The target is a toxin protein from Enterococcus, possibly one domain of a longer chain, and its sequence contains the HExxH motif typical of zinc metallopeptidases.

Target sequence: MHLNKYWILEEIEKLFVEFGSDAINPYKIIKYSDIDLIETDLGNKTLGQTIHNKRCYVILINQNLSPSMKRFVLWHEIAHVRLHKGICTAAFRANNLSCMIYGIEAEANMFAIEMLTRTIDEQDLSDMSQFQIIEYLGLPHNLEHLVLQH

The site is a mixed surface, built mostly from strands. Along them lie the greasy residues I38, I51, V58 and L60, the polar residues T40, Q49, H52 and N53, and also D36, C56 and Y57. The loops at the edges add D34, D41, L42, K45, T46, A91 and R93. A binder therefore meets a hydrophobic strip, an acidic corner at D34 and D36, and basic residues at K45 and R93.

The binder is a helical minibinder of 81 residues, which faces this site with its third and fourth helices.

Starting binder: DIEEEIKKYLEELREFAKNFNSEIWELIEEAFNSDDPEQFLEDAIILIVRIKRRSKDDEEREIIQKLVEILIKLLLIAQEQ

Everything described here, the complexes and the binding outcomes alike, was computed from models and not measured at the bench. Each design was compared with the parent, meaning the best design up to that point.

The first design was E42Q/Q79N. In the parent, binder residue E42 on helix 3 lay against target I51, while Q79 on helix 4 hydrogen-bonded to target Q49. Predicted binding was essentially unchanged, so the parent stayed. Q42 still rested on I51 and N79 still hydrogen-bonded to Q49. Asparagine carries the same amide as glutamine on a shorter side chain, which probably explains why the polar contact survived.

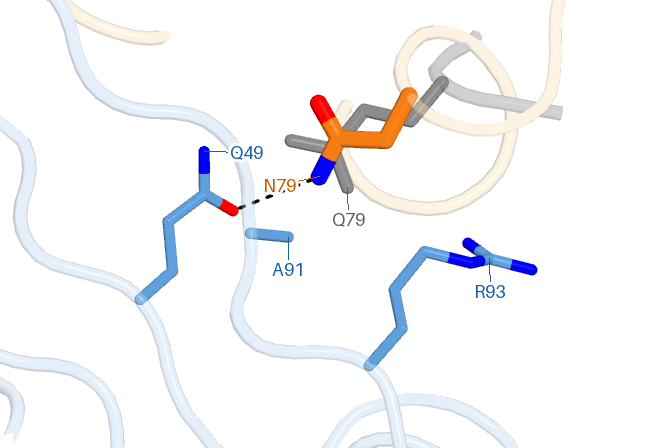
Close-up of the binder substitution Q79N near target residues Q49, A91 and R93, with the old side chain in gray, the new one in orange and the target in blue. Here and below, any dashes link polar atoms that lie close in one sampled model; the text follows the consensus of the predictions, so the two can differ.

Next came D43L/D58K. D43, on helix 3, made only a slight contact with target N53, and D58, on helix 4, had no lasting contact with the target. The pair was predicted to leave the stability of the complex about where it was, and the parent was kept. L43 now packed against N53, while K58 remained free of the target. Since N53 is polar, a greasy partner may have had little to gain there.

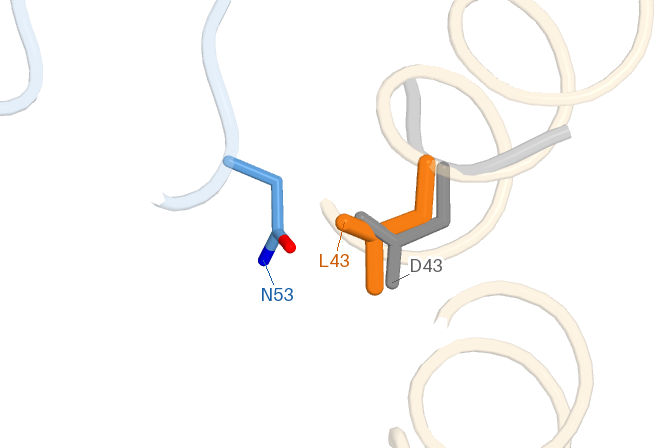
Close-up of the binder substitution D43L beside target residue N53.

D43N/L76W returned to position 43 and added a change on helix 4, where L76 packed against target L42 and T46. This design was predicted to destabilize the complex severely, and it was dropped. The listed contacts do not show why: N43 kept the slight touch on N53, and W76 still packed on L42 and T46. Tryptophan is much bulkier than leucine, so crowding at this edge is a plausible cause, but the two substitutions were not tested apart.

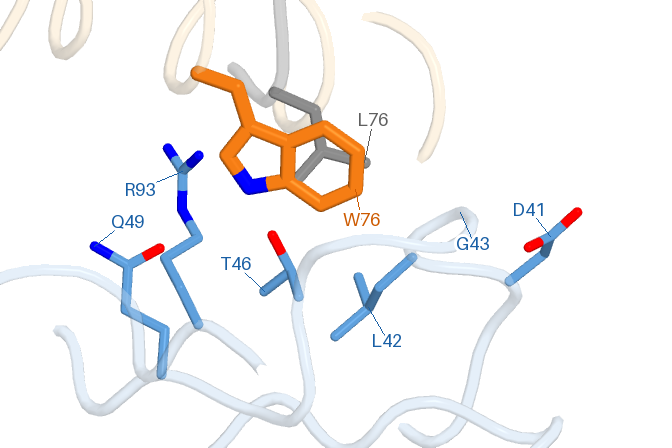
Close-up of the binder substitution L76W, with target residues D41, L42, G43, T46, Q49 and R93.

L75T was a single substitution on helix 4. L75 sat at the margin of the interface, in light contact with target Q49 and L60. Binding was predicted to be about as strong as before, and the parent carried on. T75 lost both light contacts, which suggests that they contributed little by themselves.

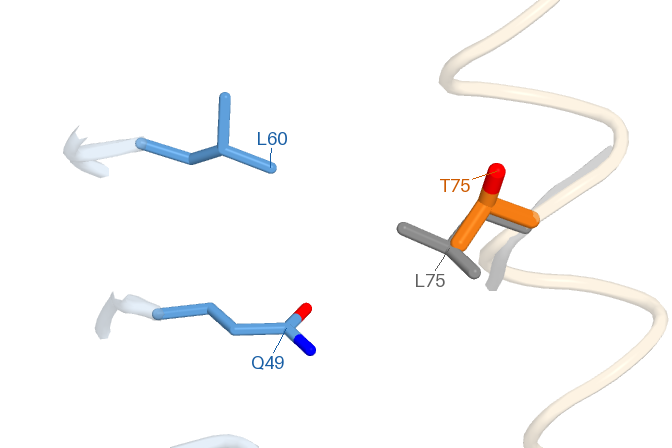
Close-up of the binder substitution L75T near target residues Q49 and L60.

E42K/E69Q reversed the charge at 42, where glutamate lay against target I51, and removed the one at 69, where glutamate on helix 4 lightly met target T40. The model saw no clear difference in binding, and the parent was retained. K42 still packed on I51 and Q69 still touched T40 lightly. The neighbor at 42 is an uncharged isoleucine, which may be why the sign of the charge there mattered so little.

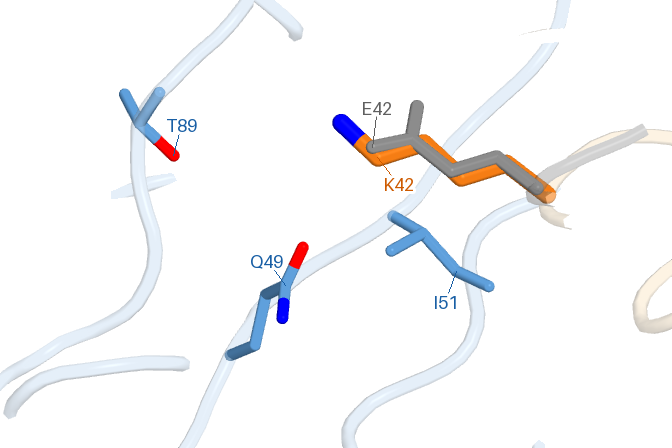
Close-up of the binder substitution E42K, with target residues Q49, I51 and T89.

E69Q/I72V kept the change at 69 and trimmed a core contact. I72, on helix 4, packed against target I38, T40 and L60. Predicted binding again held level, with no new parent. V72 kept T40 and L60 but let go of I38, which was picked up by the binder's own V68. That exchange of one greasy contact for another may have offset the smaller side chain.

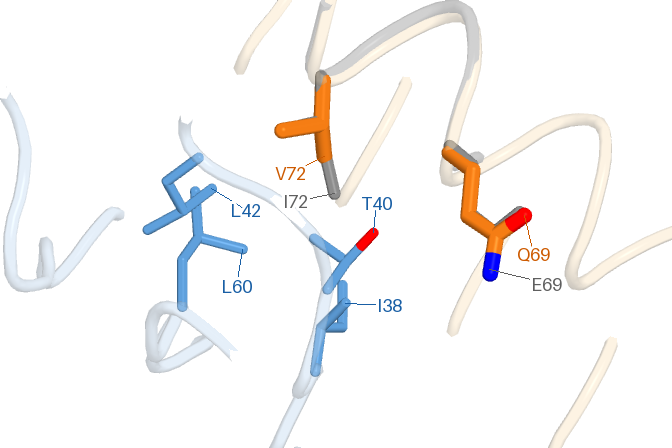
Close-up of the binder substitutions I72V and E69Q around target residues I38, T40, L42 and L60.

E11Q lay far from all this, on helix 1, where E11 had no lasting contact with the target. Here predicted binding was stronger, and E11Q became the new parent. Q11 did not touch the target either, so the contacts offer no explanation. The substitution removes a negative charge, but how that would help is not visible in the model.

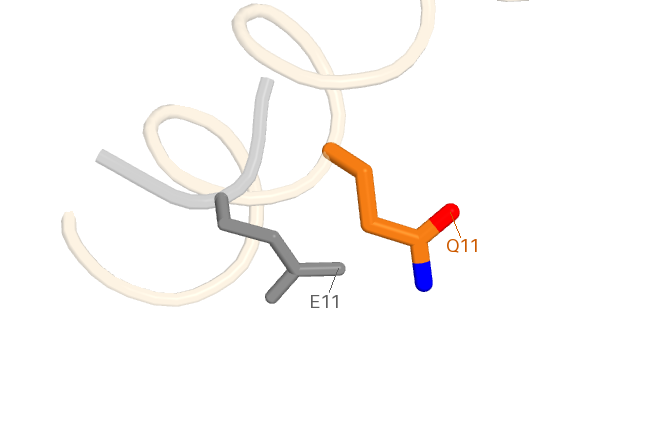
Close-up of the binder substitution E11Q, with the old binder laid onto the new pose and no target residue close enough to be drawn.

On that parent, L13A/L76V changed a second helix 1 residue, L13, which had no lasting contact with the target, and came back to L76, which packed against target L42 and T46. The complex was predicted to be neither clearly more nor clearly less stable, so the E11Q parent stood. A13 stayed clear of the target, and V76 held on to L42 but lost T46. Valine is smaller than leucine yet still greasy, which probably preserved the more hydrophobic of the two contacts.

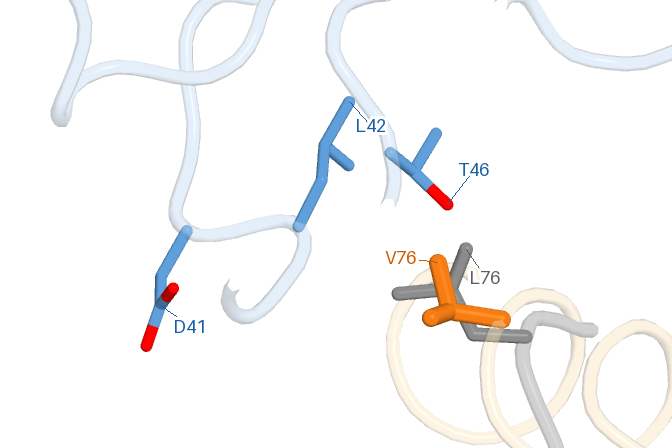
Close-up of the binder substitution L76V, with target residues D41, L42 and T46.

R50Q tested the acidic corner. The side chain of R50, on helix 3, formed salt bridges with target D34 and D36, hydrogen-bonded to the backbone of D34 and packed on C56. Even so, predicted binding was about the same, and the parent remained in place. Q50 hydrogen-bonded to D36 and still packed on C56. The remaining polar and packing contacts may have made up for the lost charge pairing.

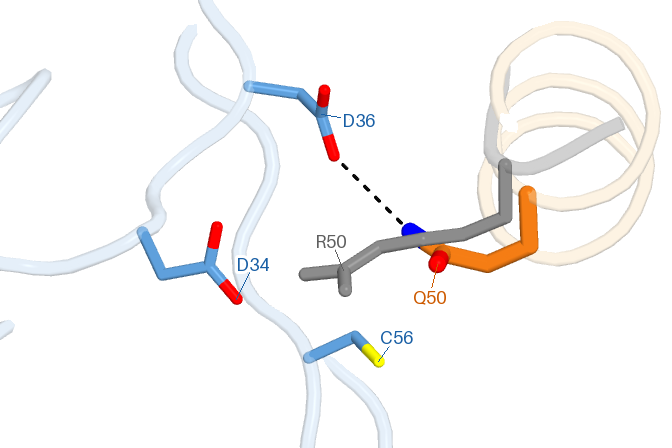
Close-up of the binder substitution R50Q near target residues D34, D36 and C56.

L75A returned to the margin of helix 4, where L75 lightly met target Q49 and L60. This time predicted binding was weaker, and the design was set aside. A75 no longer reached the target, and neighboring L76 lost its packing on T46. Loss of the light contacts cannot be the whole story, because L75T lost them too, at no predicted cost, on the earlier parent. The disturbance at L76 may have contributed.

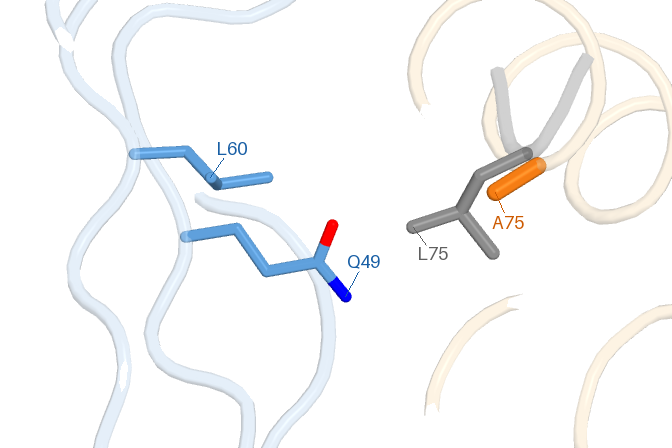
Close-up of the binder substitution L75A near target residues Q49 and L60.

E42Q/R53K paired a substitution seen before with a new one at the acidic corner. E42 packed on target I51, and R53, on helix 3, made salt bridges with target D34 and D36. The combination was predicted to destabilize the complex, leaving the parent unchanged. Yet Q42 kept I51, and K53 kept both salt bridges and also packed on D36, so the contacts do not account for the loss. E42Q had been harmless alongside Q79N, which points toward R53K without proving it.

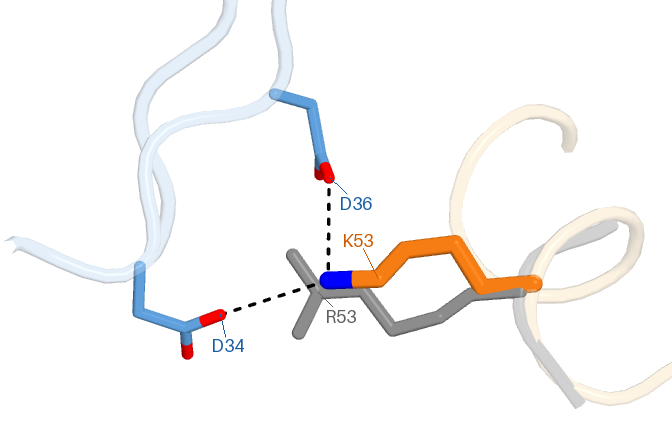
Close-up of the binder substitution R53K facing target residues D34 and D36.

I72V/L75E combined the trimmed side chain at 72, where isoleucine packed on target I38, T40 and L60, with a charged one at 75, where leucine only grazed Q49 and L60. Predicted binding was weaker, and the parent was kept. V72 now packed on L60 alone and E75 had no lasting contact, although the binder's V49 and V68 both gained packing on I38. A negative charge beside a partly greasy surface is a likely liability. I72V had been tolerated with E69Q, but the two effects were not separated here.

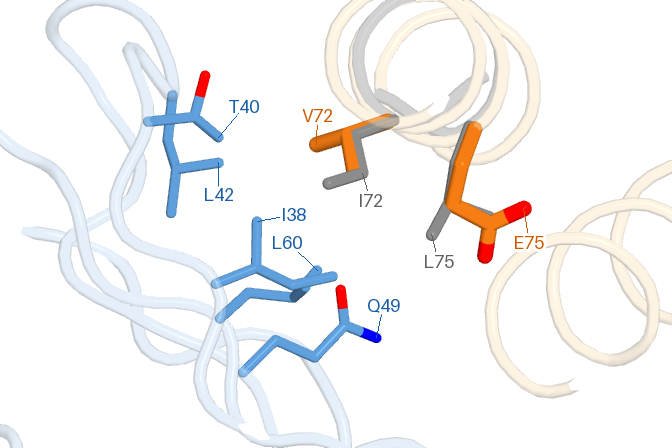
Close-up of the binder substitutions I72V and L75E, with target residues I38, T40, L42, Q49 and L60.

E42D/R53Q shortened the acid that packed on target I51 and neutralized the arginine that paired with D34 and D36. It too was predicted to bind less well than the parent, which stayed. D42 still met I51, and V49 gained packing on I38, but Q53 offered only a hydrogen bond to D36. Losing a positive charge opposite two aspartates would fit the result, though E42D may have played a part.

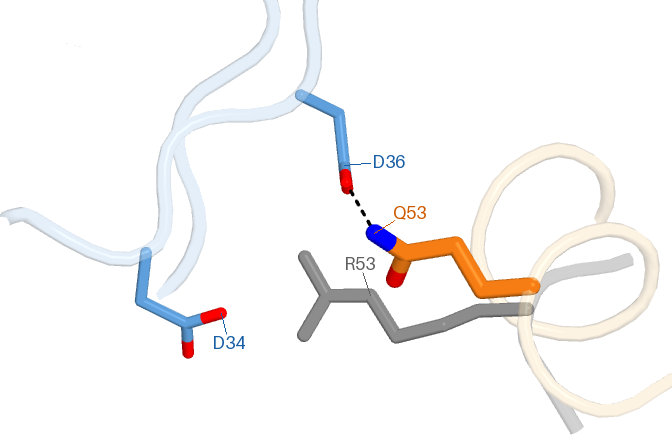
Close-up of the binder substitution R53Q facing target residues D34 and D36.

I46V/E80D touched the middle of helix 3 and the end of helix 4. I46 packed against target I51, H52, N53 and V58, whereas E80 had no lasting contact. The pair was predicted to stabilize the complex, and it became the new parent, with E11Q still in place. V46 kept all four neighbors and added C56, while D80 formed a salt bridge with target K45. Elsewhere on the binder, L47 gained packing on N53 and V49 on V58. The new charge pair and the fuller packing could each have helped, and their shares cannot be told apart.

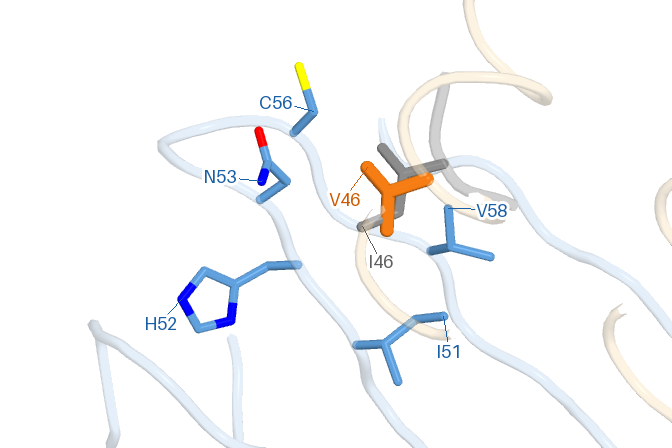
Close-up of the binder substitution I46V among target residues I51, H52, N53, C56 and V58.

Q79L, made on this newer parent, replaced a polar residue with a greasy one of similar size. Q79 hydrogen-bonded to target Q49, and its backbone hydrogen-bonded to R93. Predicted binding was weaker, so the parent held. L79 retained only light contacts with Q49, A91 and R93, and V49 lost its packing on V58. A leucine side chain cannot hydrogen-bond, which probably matters here, since N79 had kept the bond to Q49 without a predicted penalty.

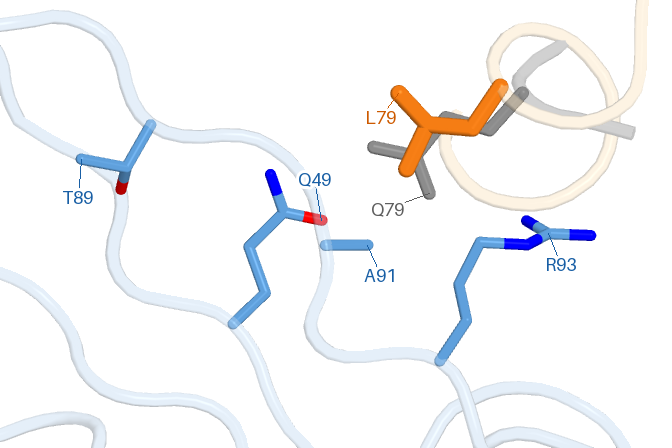
Close-up of the binder substitution Q79L, with target residues Q49, T89, A91 and R93.

E69Q was then made by itself. E69 lay in light contact with target T40. The prediction showed no clear shift in stability, and the parent was not replaced. Q69 now hydrogen-bonded to T40, but this exposed polar contact probably added little.

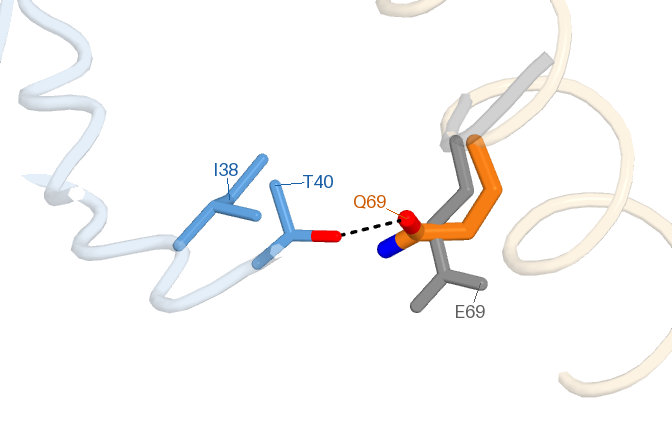
Close-up of the binder substitution E69Q near target residues I38 and T40.

The best design overall was therefore the parent carrying E11Q/I46V/E80D. It was predicted to bind more strongly than the starting binder, and its interface was modeled with confidence.

Final binder: DIEEEIKKYLQELREFAKNFNSEIWELIEEAFNSDDPEQFLEDAIVLIVRIKRRSKDDEEREIIQKLVEILIKLLLIAQDQ

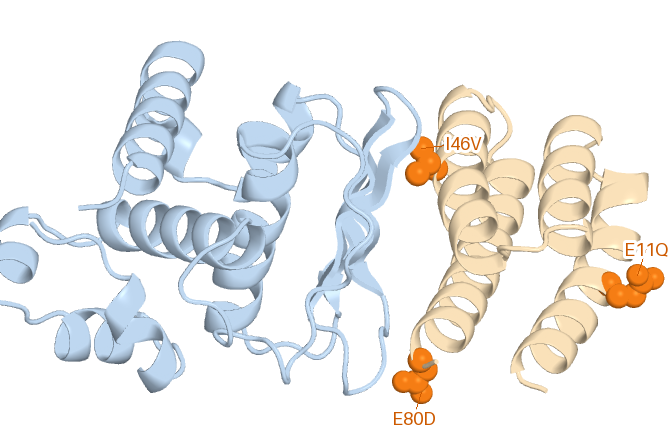
The whole final complex, with the target in pale blue, the binder in pale orange and the side chains that differ from the start shown as orange spheres.

Taken together, the predictions favor a binder that lays a greasy ridge along the strands and frames it with well-placed polar and charged groups. On helix 3, position 46 suits a compact branched side chain: valine packed on I51, H52, N53, C56 and V58, although its benefit was seen only together with E80D. On helix 4, position 72 wants an aliphatic residue against T40 and L60, with isoleucine the safer choice and valine tolerated in one of two pairings. Position 76 wants a modest aliphatic residue against L42. Leucine served well and valine was tolerated, while tryptophan appeared in the design with the largest predicted loss.

At the acidic corner, arginine at 53 is the prudent choice opposite D34 and D36, since both designs that replaced it were predicted to be weaker, though each also changed position 42. Arginine at 50 makes similar contacts, but glutamine did about as well. Position 79 needs an amide that can hydrogen-bond to Q49, and aspartate at 80 can pair with K45.

Positions 42 and 69 looked permissive, at least to glutamine. Position 75 is less so: threonine passed, whereas alanine was predicted to be weaker, as was glutamate in company with I72V. The things to avoid are a greasy side chain at 79, great bulk at 76 and the loss of positive charge at 53. E11Q adds a caution, because its predicted gain came from a position that never touched the target, and the contacts leave it unexplained.